# Questions and answers on a nanobody for a four-helix bundle protein

What catches the eye on this target's surface is a phenylalanine: a flat, greasy ring on a helix, with positively charged and nonpolar neighbours. The target is a four-helix bundle protein from the *Bacillus cereus* group, and the binder is a nanobody, a single antibody domain that usually grips with three loops, CDR1 to CDR3.

The target sequence: MIDVKDPVFISYCESLIDKTYKILPLYEEKNVGLASNIESLVIEVFGLHRVIDKLRLSAEYVTLVSTLKALEIYIKEDVISHREIKREVFKCIGLIKKIREVAMQSGE

The starting nanobody: EVQLQASGGGLVQAGGSLRLSCAASRSLLSMELMGWYRQAPGKQRELVASIFNDGVTYYPDSVKGRFAISRDNAENTVYLQMNSLKPEDTAVYYCNTFTKGGRAFWGQGTQVTVSS

Predicted starting complex, target first:
């Protein structure tokens, strides 16, 4: 069980933000691996609730997991515009930042 | 490999109620997270209710107190009870579920229209 006030978790949130940002250049270059990249990210983020039980009570976490999965589907079905992808990616980043912010406060 | 069938939408007057159903083709015991989402024209799909396999639920402030998610493991069905409906609740409603492995499946949408 990972403790949310552990500096490793805070640093891990930074890594998630970075991975989420990288969706944009992959989309812009029409990278054929984009959907698989998002799928891997969804699996990784979803698995966090098994090591940090309190994430299941977090609106930001549940929304993040579901938004990333919706993005994967939209990419596979080619039903989303560049503007819409940017909006969703920045939404996900904001959610991760909020999760990190709550974790830092709980560590006090 | 999991099929989700959403139903129960329709036209209702403001202040009214609807109950949405999402029937799963497999046991809900194999699912870790189930949720209801909605999408209005020109807007992003948004979460309106979620439930984990241990019964922990979440609702955004916009629907908290008015919407209730539940599941019936014997019927393999997830429900969304929607009370005190407002015109702002008009949307296509979707259910989804995540397996223990993190695979997710979406049902087809059901239209909810709330007239003022």
């Amino acid at each position: 069980m990972i403790d949310v006030k552990d500096p490793v978790f805070i640093s891990y949130c930074e890594s998630l933000i970075d991975k989420t940002y990288k969706i944009l250049p992959l989309y812009e270059e029409k990278n054929v691996g984009l959907a698989s990249n998002i799928e891997s990210l969804v699996i990784e983020v979803f698995g966090l609730h098994r090591v940090i039980d309190k994430l299941r009570l977090s609106a930001e976490y549940v929304t993040l997991v579901s938004t990333l999965k919706a993005l994967e589907i939209y990419i596979k079905e080619d039903v989303i515009s560049h503007r819409e992808i940017k909006r969703e990616v920045f939404k996900c980043i904001g959610l991760i930042k909020k999760i990190r912010e709550v974790a830092m406060q709980s560590g006090e | 490999e999991v099929q989700l069938q959403a139903s129960g939408g329709g036209l209702v007057q403001a202040g009214g109620s609807l109950r949405l159903s999402c029937a799963a083709s497999r046991s809900l015991l194999s699912m870790e997270l189930m949720g209801w989402y909605r999408q209005a024209p020109g807007k992003q799909r948004e979460l309106v209710a979620s439930i984990f396999n241990d019964g922990v639920t979440y609702y955004p402030d916009s629907v908290k107190g008015r919407f209730a998610i539940s599941r019936d493991n014997a019927e393999n069905t997830v429900y969304l009870q929607m009370n005190s409906l407002k015109p702002e609740d008009t949307a296509v409603y979707y259910c989804n579920t995540f397996t223990k492995g993190g695979r997710a499946f979406w049902g087809q949408g059901t239209q909810v229209t709330v007239s003022s």

That phenylalanine is the target's Phe46. Around it lie the target's His49, Arg50, Arg56 and Lys69, which are or can be positively charged, and the nonpolar Leu57, Val62 and Val65. Every structure and every outcome below is computed by a structure prediction model; no assay has measured any of it.

Residues are numbered sequentially along each chain. Each round tests one or two substitutions in the binder against the current lead, the best design so far. The first lead is the starting design, which the model cannot place on the target with any confidence.

## 1. Would p.Glu32Arg with p.Ala104Ser make the binder better?

Probably not; the pair is predicted to be worse, and the starting design stays the current lead. Binder residue 32 is in CDR1 and 104 in CDR3. Neither the old pair nor the new one is placed reliably, so contacts cannot explain the result. One possible reason is charge: Arg32 puts a positive side chain where a negative one was, facing a target patch that is already rich in positive charge.

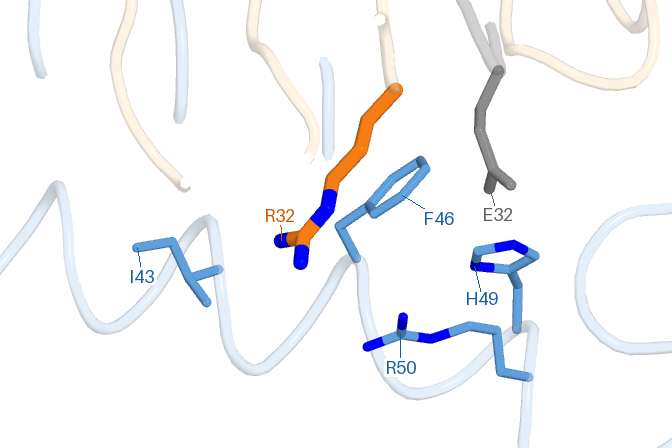
Binder p.Glu32Arg, old side chain gray and new one orange, with the target's Ile43, Phe46, His49 and Arg50 in blue. The close-ups each come from a single predicted structure, whose polar contacts are dashed; a bond that most other predictions lack is treated as absent in the text.

## 2. Does p.Gly102Ala with p.Arg103Asn undermine what the current lead already does well?

No, it builds on it: the pair is predicted to bind better and becomes the current lead. Both residues are in CDR3, and neither was reliably placed before. Now the binder's Ala102 rests against the target's Ile43 and Phe46, and its backbone hydrogen-bonds to Lys69. Asn103 only grazes Lys69. Removing a positive charge near Lys69 may help, as may the small nonpolar side chain at 102, but the round cannot separate the two.

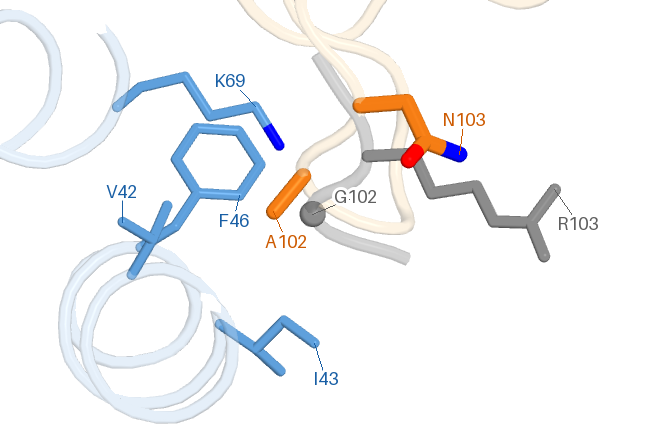
Binder p.Gly102Ala and p.Arg103Asn, old side chains gray and new ones orange, near the target's Val42, Ile43, Phe46 and Lys69 in blue.

## 3. Could p.Phe98Leu with p.Ala104Trp give the target a stronger partner than the current lead?

No, a much weaker one, by prediction; the lead is kept. In CDR3, the binder's Phe98 lies against the target's Phe46, Val65, Ser66 and Lys69, while Ala104 touches Lys69. With both substitutions, the model no longer finds a dependable placement. Leucine is nonpolar but lacks the aromatic ring, which may matter here. The far bulkier Trp104 could equally be at fault.

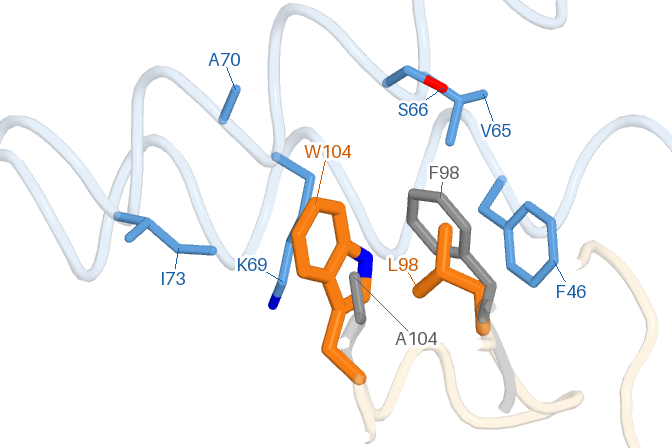
Binder p.Phe98Leu and p.Ala104Trp, old side chains gray and new ones orange, with the target's Phe46, Val65, Ser66, Lys69, Ala70 and Ile73 in blue.

## 4. Is binding better after p.Val56Gln with p.Phe98Ile, or not?

Not. It is predicted to be far worse, and the current lead stands. In the lead, the binder's Val56, in CDR2, sits against the target's Leu57, and Phe98 covers Phe46, Val65, Ser66 and Lys69. Neither contact survives in a reliable model. The swap at 98 again gives up an aromatic ring for a branched nonpolar chain, a plausible cost, though polar Gln56 beside Leu57 may share the blame.

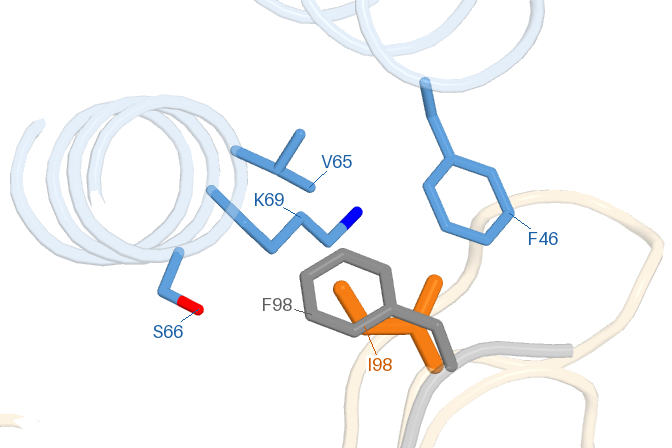
Binder p.Phe98Ile, old side chain gray and new one orange, with the target's Phe46, Val65, Ser66 and Lys69 in blue.

## 5. Would the p.Tyr58Ser and p.Phe98Tyr variant bind better or worse than the current lead?

Better, by prediction, and it becomes the current lead. In CDR2, the binder's Tyr58 touched the target's Leu57 and Ala59; Ser58 keeps only Leu57. In CDR3, Tyr98 keeps the ring but is now modelled against Lys69 alone. Elsewhere, Leu33 and Ser50 reach Val62 and Pro60 reaches Ala59, while Glu32 leaves His49, Phe52 leaves Val62, and the Lys100 backbone loses its hydrogen bond to Arg50. With gains and losses so mixed, the contacts do not explain the improvement, nor which substitution brings it.

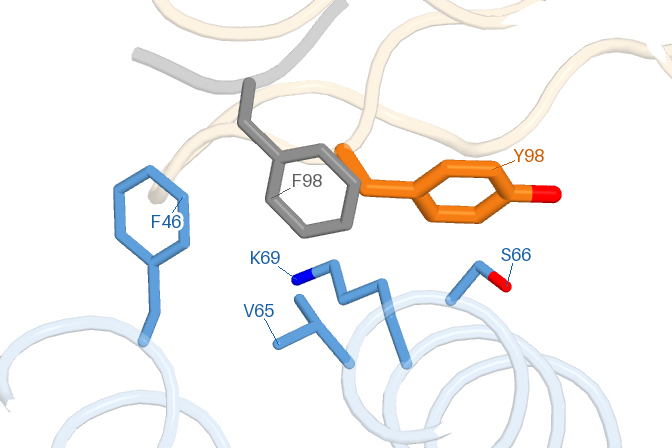
Binder p.Phe98Tyr, old side chain gray and new one orange, with the target's Phe46, Val65, Ser66 and Lys69 in blue.

## 6. Would p.Ser50Ile make the binder better?

Probably not; it looks far worse in the predictions, and the lead is unchanged. Binder residue 50, in CDR2, touches the target's Val62 both as serine and as isoleucine. The Lys100 backbone regains its hydrogen bond to Arg50 and Ala102 meets Phe46, but Leu33 loses Val62. These contacts do not account for so large a drop. The bulk of isoleucine in a place that suits a small serine is one possible reason.

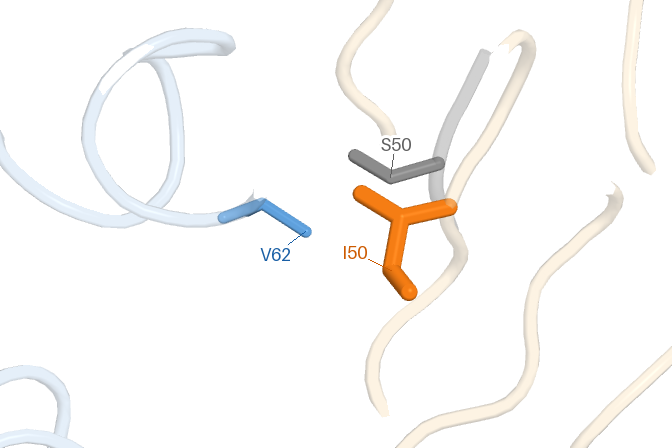
Binder p.Ser50Ile, old side chain gray and new one orange, beside the target's Val62 in blue.

## 7. Does p.Thr57Glu with p.Ser58His undermine what the current lead already does well?

Yes, it undermines it: predicted binding is worse, and the lead stays. Both residues are in CDR2. The binder's Thr57 lightly touched the target's Arg56 and Leu57; Glu57 holds no lasting contact, so its negative charge earns no visible pairing with Arg56. His58 moves from Leu57 to Ala59. Glu32 gains His49, Phe52 gains Val62 and Tyr98 gains Val65, while Leu33 loses Val62 and Pro60 loses Ala59. The lost hold on Leu57 may contribute, though the round does not isolate it.

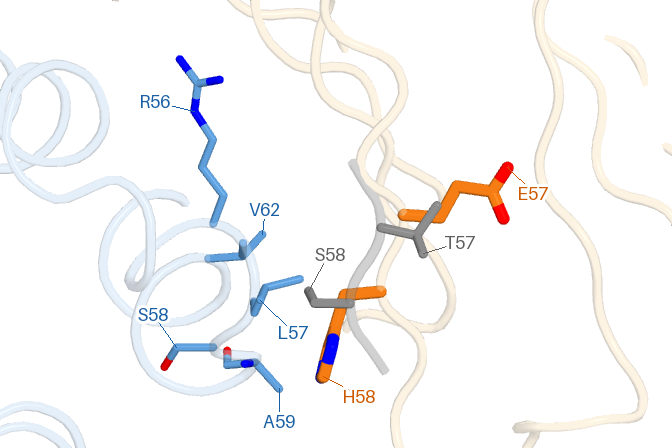
Binder p.Ser58His and p.Thr57Glu, old side chains gray and new ones orange, near the target's Arg56, Leu57, Ser58, Ala59 and Val62 in blue.

## 8. Could p.Tyr59Phe give the target a stronger partner than the current lead?

No, an equivalent one, by prediction, so the lead is not replaced. Binder residue 59, in CDR2, makes only a glancing contact with the target's Ala59, before and after. The substitution removes a hydroxyl group, and the likely reason nothing changes is that this group was doing little at the interface.

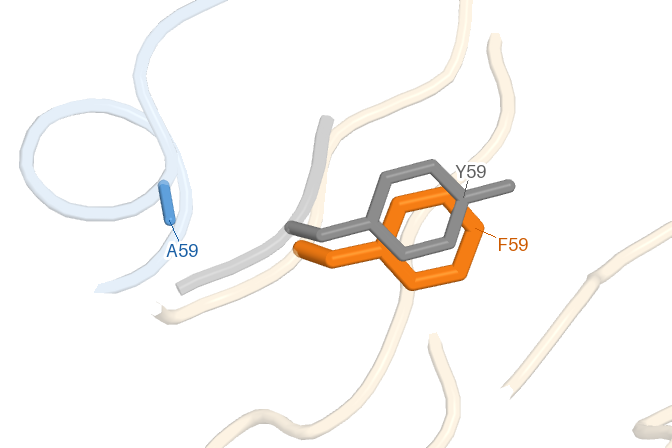
Binder p.Tyr59Phe, old side chain gray and new one orange, beside the target's Ala59 in blue.

## 9. Is binding better after p.Ser58Asp with p.Lys100Met, or not?

Not. It is predicted to be far worse, and the current lead remains. In CDR2, the binder's Asp58 still touches the target's Leu57. In CDR3, Lys100 had no lasting contact, and Met100 now meets Ile43. Yet the whole binder shifts on the target, and Tyr37 loses Ser66 while Pro60 loses Ala59. A charged side chain against nonpolar Leu57 is a plausible cost, but the two substitutions cannot be told apart.

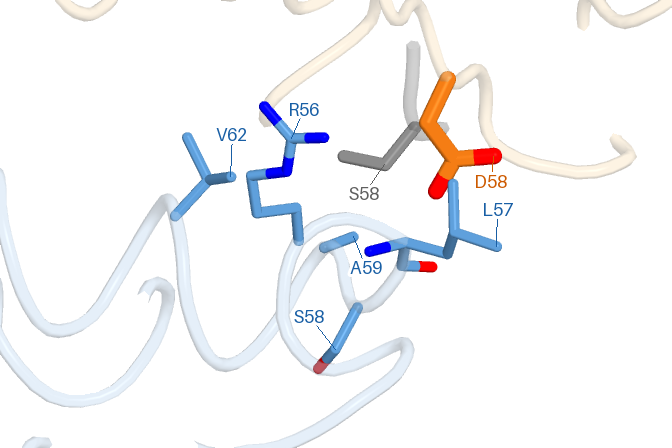
Binder p.Ser58Asp, old side chain gray and new one orange, near the target's Arg56, Leu57, Ser58, Ala59 and Val62 in blue.

## 10. Would the p.Leu33Trp and p.Phe52Thr variant bind better or worse than the current lead?

Worse, by prediction; the lead is kept. In CDR1, the binder's Leu33 contacts the target's Phe46 and Val62. Trp33 reaches Phe46, His49, Tyr61 and Val65, but gives up Val62. In CDR2, Phe52 sits on His49 and Arg56, and Thr52 keeps only Arg56. Tyr98 gains Val65 and Ala102 gains Phe46, but Lys100 comes close to Arg50, like charge to like. The smaller, non-aromatic Thr52 may cost more than Trp33 adds.

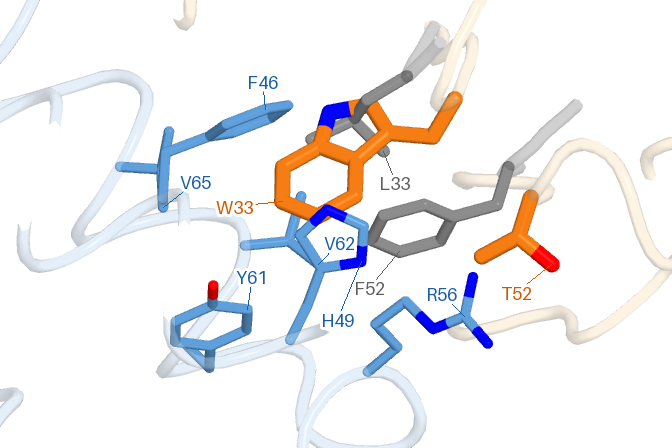
Binder p.Leu33Trp and p.Phe52Thr, old side chains gray and new ones orange, with the target's Phe46, His49, Arg56, Tyr61, Val62 and Val65 in blue.

## 11. Would p.Ser58Gly make the binder better?

Probably not; it looks worse in the predictions, and the lead holds. This substitution stands alone, so the effect belongs to binder position 58 in CDR2. Ser58 touches the target's Leu57; Gly58, with no side chain, makes no lasting contact. Tyr98 gains Val65, evidently without making up the difference. The lost contact is the simplest explanation.

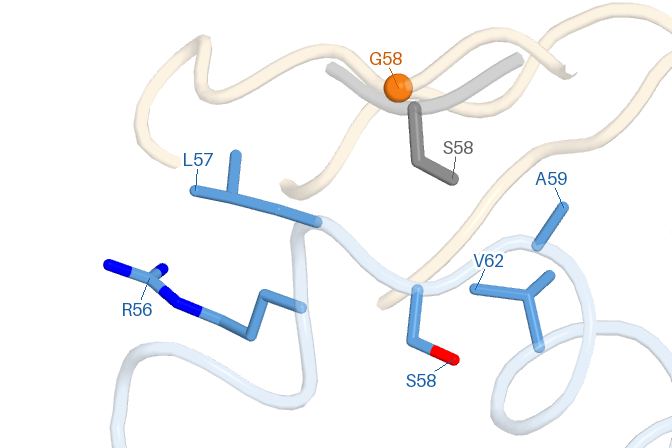
Binder p.Ser58Gly, old side chain gray and the new residue orange, near the target's Arg56, Leu57, Ser58, Ala59 and Val62 in blue.

## 12. Does p.Leu33Tyr with p.Phe52Asn undermine what the current lead already does well?

Yes, badly: predicted binding is far worse, and the lead stays. The binder's Leu33 (CDR1) had the target's Phe46 and Val62, and Phe52 (CDR2) had His49 and Arg56. With both replaced, no trustworthy placement remains. Both newcomers are more polar than the residues they replace, which may suit this partly greasy surface poorly. Which one does the harm is unresolved.

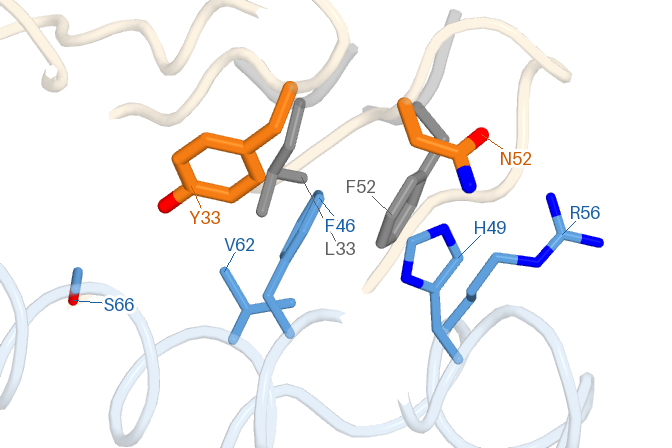
Binder p.Phe52Asn and p.Leu33Tyr, laid onto the earlier design's pose, old side chains gray and new ones orange, with the target's Phe46, His49, Arg56, Val62 and Ser66 in blue.

## 13. Could p.Gly101Tyr give the target a stronger partner than the current lead?

No, an equivalent one, by prediction, and the lead is not replaced. Binder residue 101 is in CDR3, yet neither the glycine nor the much larger tyrosine holds a lasting contact with the target. That probably explains the lack of effect: a big aromatic side chain helps only where it meets something.

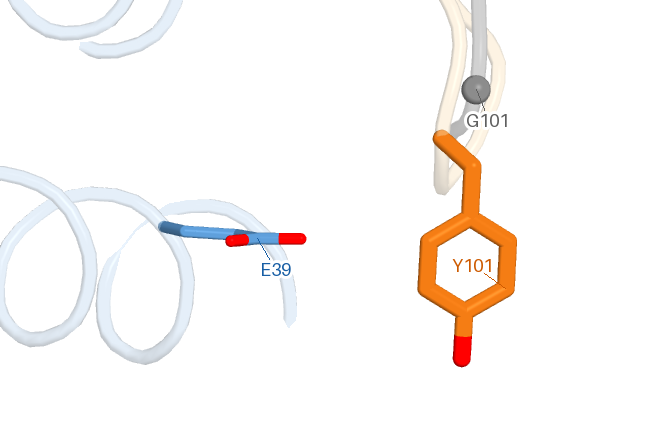
Binder p.Gly101Tyr, the old residue gray and the new side chain orange, with the target's Glu39 in blue.

## 14. Is binding better after p.Ser58Asn with p.Tyr98Thr, or not?

Not. It is predicted to be worse, and the current lead stands. In CDR2, the binder's Asn58 side chain hydrogen-bonds to the backbone of the target's Arg56 and touches Ala59, but leaves Leu57. In CDR3, Thr98 contacts Phe46 and Lys69, with a hydrogen bond to Lys69. Glu32 gains His49, Phe52 gains Val62, and the Lys100 backbone bonds to Arg50. Against that, Leu33 and Ser50 lose Val62, and Leu47 loses Ala59. New hydrogen bonds do not rescue the design; the missing ring at 98 may be part of the reason.

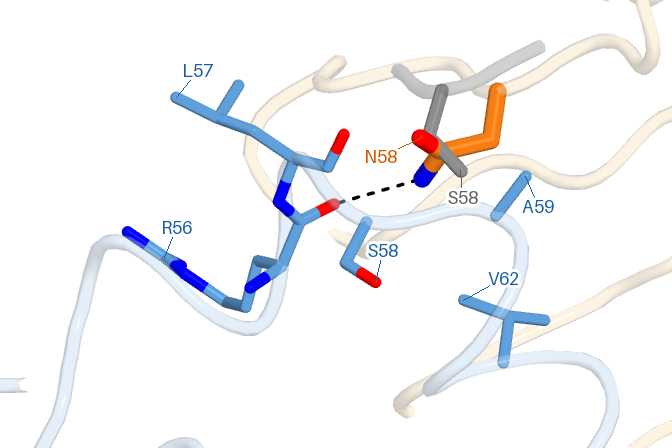
Binder p.Ser58Asn, old side chain gray and new one orange, near the target's Arg56, Leu57, Ser58, Ala59 and Val62 in blue.

## 15. Would the p.Glu32Asp and p.Tyr98Asn variant bind better or worse than the current lead?

Worse, by prediction; the lead is kept. In CDR1, the binder's Glu32 touches the target's Phe46, hydrogen-bonds to His49 and forms a salt bridge with Arg50. Asp32, one carbon shorter, keeps Phe46 and the salt bridge but loses His49. In CDR3, Asn98 swaps Lys69 for Phe46. The Arg45 backbone gains a hydrogen bond to Lys91, and Phe52 gains Phe46. The shorter acid and the lost ring are both plausible causes.

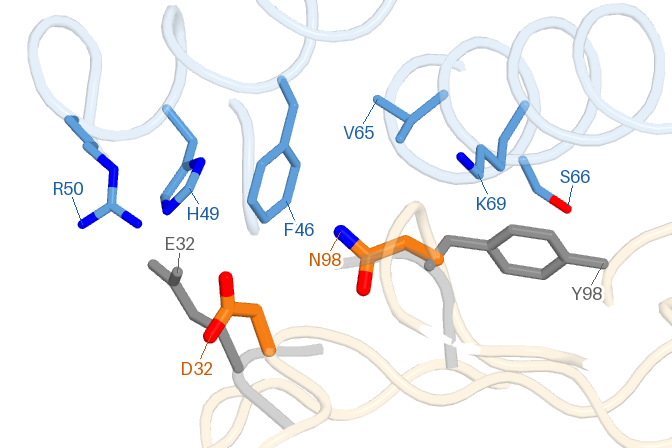
Binder p.Tyr98Asn and p.Glu32Asp, old side chains gray and new ones orange, with the target's Phe46, His49, Arg50, Val65, Ser66 and Lys69 in blue.

## 16. Would p.Phe52Trp make the binder better?

Probably, yes: it is predicted to be far better and becomes the current lead. In CDR2, the binder's Phe52 touched the target's His49 and Arg56. Trp52 keeps both, adds Phe46 and Tyr61, and its side chain hydrogen-bonds to the backbone of Arg56. Tyr98 also gains Val65, Ala102 gains Phe46, and the Lys100 backbone bonds to Arg50. A larger aromatic surface that can also hydrogen-bond is the likely reason, and as the only substitution, it earns the credit.

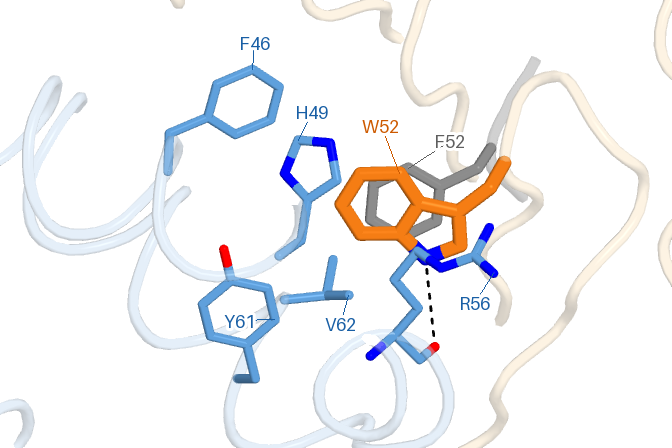
Binder p.Phe52Trp, old side chain gray and new one orange, with the target's Phe46, His49, Arg56, Tyr61 and Val62 in blue.

## 17. Does p.Trp52Leu with p.Ala102Tyr undermine what the current lead already does well?

Yes, severely: predicted binding is far worse, and the lead stays. The binder's Trp52 (CDR2) had the target's Phe46, His49, Arg56 and Tyr61, plus the bond to the Arg56 backbone. Ala102 (CDR3) had Phe46 and a backbone hydrogen bond to Lys69. None of this is reliably modelled afterwards. Leucine offers neither an aromatic ring nor a hydrogen bond, a likely cost, though bulky Tyr102 may add to it.

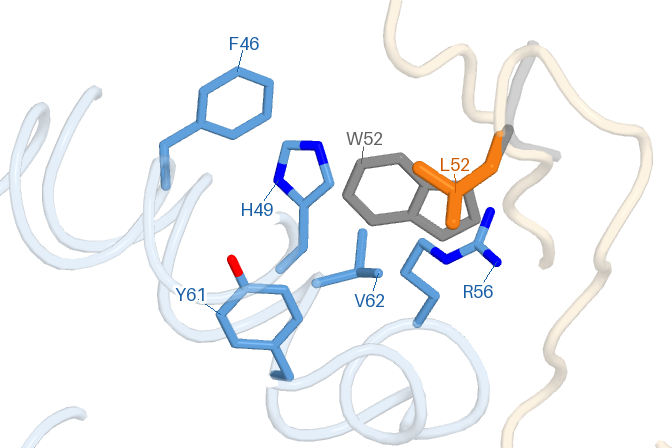
Binder p.Trp52Leu, laid onto the earlier design's pose, old side chain gray and new one orange, with the target's Phe46, His49, Arg56, Tyr61 and Val62 in blue.

## 18. Could p.Trp52Leu with p.Tyr98Pro give the target a stronger partner than the current lead?

No, a far weaker one, by prediction, and the lead is kept. The binder's Trp52 contacts are again at stake, along with those of Tyr98 in CDR3, which now covers the target's Phe46, Val65, Ser66 and Lys69. The model finds no dependable placement for the variant. Two aromatic side chains vanish together, which plausibly explains the collapse but not each one's share.

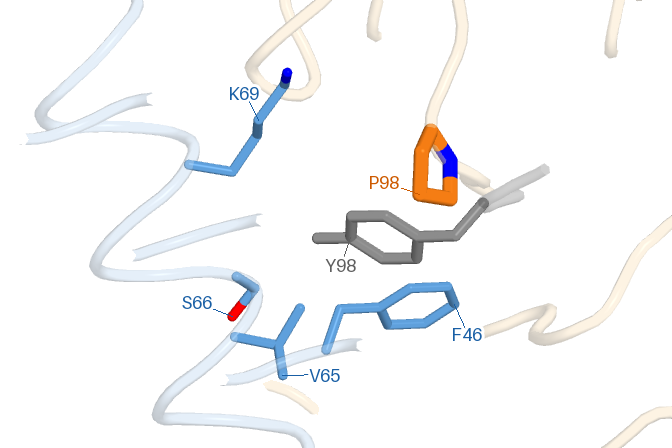
Binder p.Tyr98Pro, laid onto the earlier design's pose, old side chain gray and new one orange, with the target's Phe46, Val65, Ser66 and Lys69 in blue.

## Which design comes out on top?

The lead set in round 16, predicted to be far better than the starting design and now placed with confidence. It carries Trp52, Ser58, Tyr98, Ala102 and Asn103.

The final nanobody: EVQLQASGGGLVQAGGSLRLSCAASRSLLSMELMGWYRQAPGKQRELVASIWNDGVTSYPDSVKGRFAISRDNAENTVYLQMNSLKPEDTAVYYCNTYTKGANAFWGQGTQVTVSS

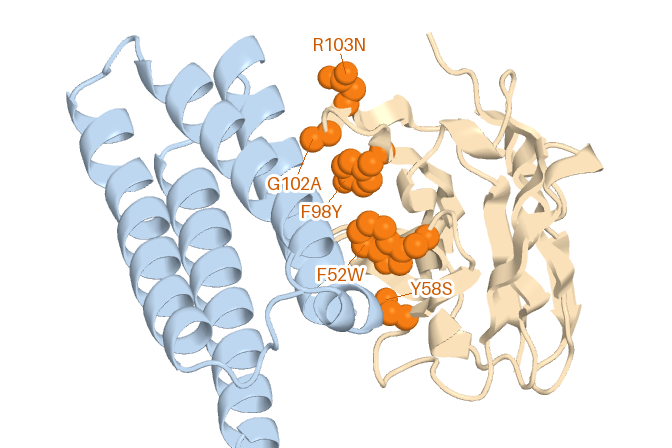
The whole final complex, target pale blue and binder pale orange, with the side chains that differ from the start shown as orange spheres.

## What does this target want from a binder?

The predictions favor aromatic side chains at two binder positions around the target's Phe46. At 52, tryptophan is the clearest choice: it beats phenylalanine on its own, while threonine, asparagine and leucine all appear in losing pairs. At 98, tyrosine or phenylalanine is favored; leucine, isoleucine, threonine, asparagine and proline all lose, though always alongside another substitution.

They favor small residues at 50 and 58. Isoleucine at 50 fails alone. At 58, serine touching the target's Leu57 is better than glycine, and histidine, aspartate and asparagine fare no better in their pairs. Ala102, against Phe46 and Lys69, also looks well suited, though it arrived together with Asn103.

For charge, Glu32 faces the target's His49 and Arg50, and Asp54 forms a modelled salt bridge with Arg56. Keeping both acids seems sensible, although position 32 was only changed in pairs and 54 never was. Leu33 and Val56 supply nonpolar contact with Val62 and Leu57, and their replacements were likewise tested only in pairs.

What to avoid is giving up the rings at 52 and 98, or adding bulk at 50. Positions 59 and 101 tolerate the changes tried, so they offer little leverage. More contacts or hydrogen bonds do not by themselves promise a better prediction, and whether any of these designs truly binds remains unknown.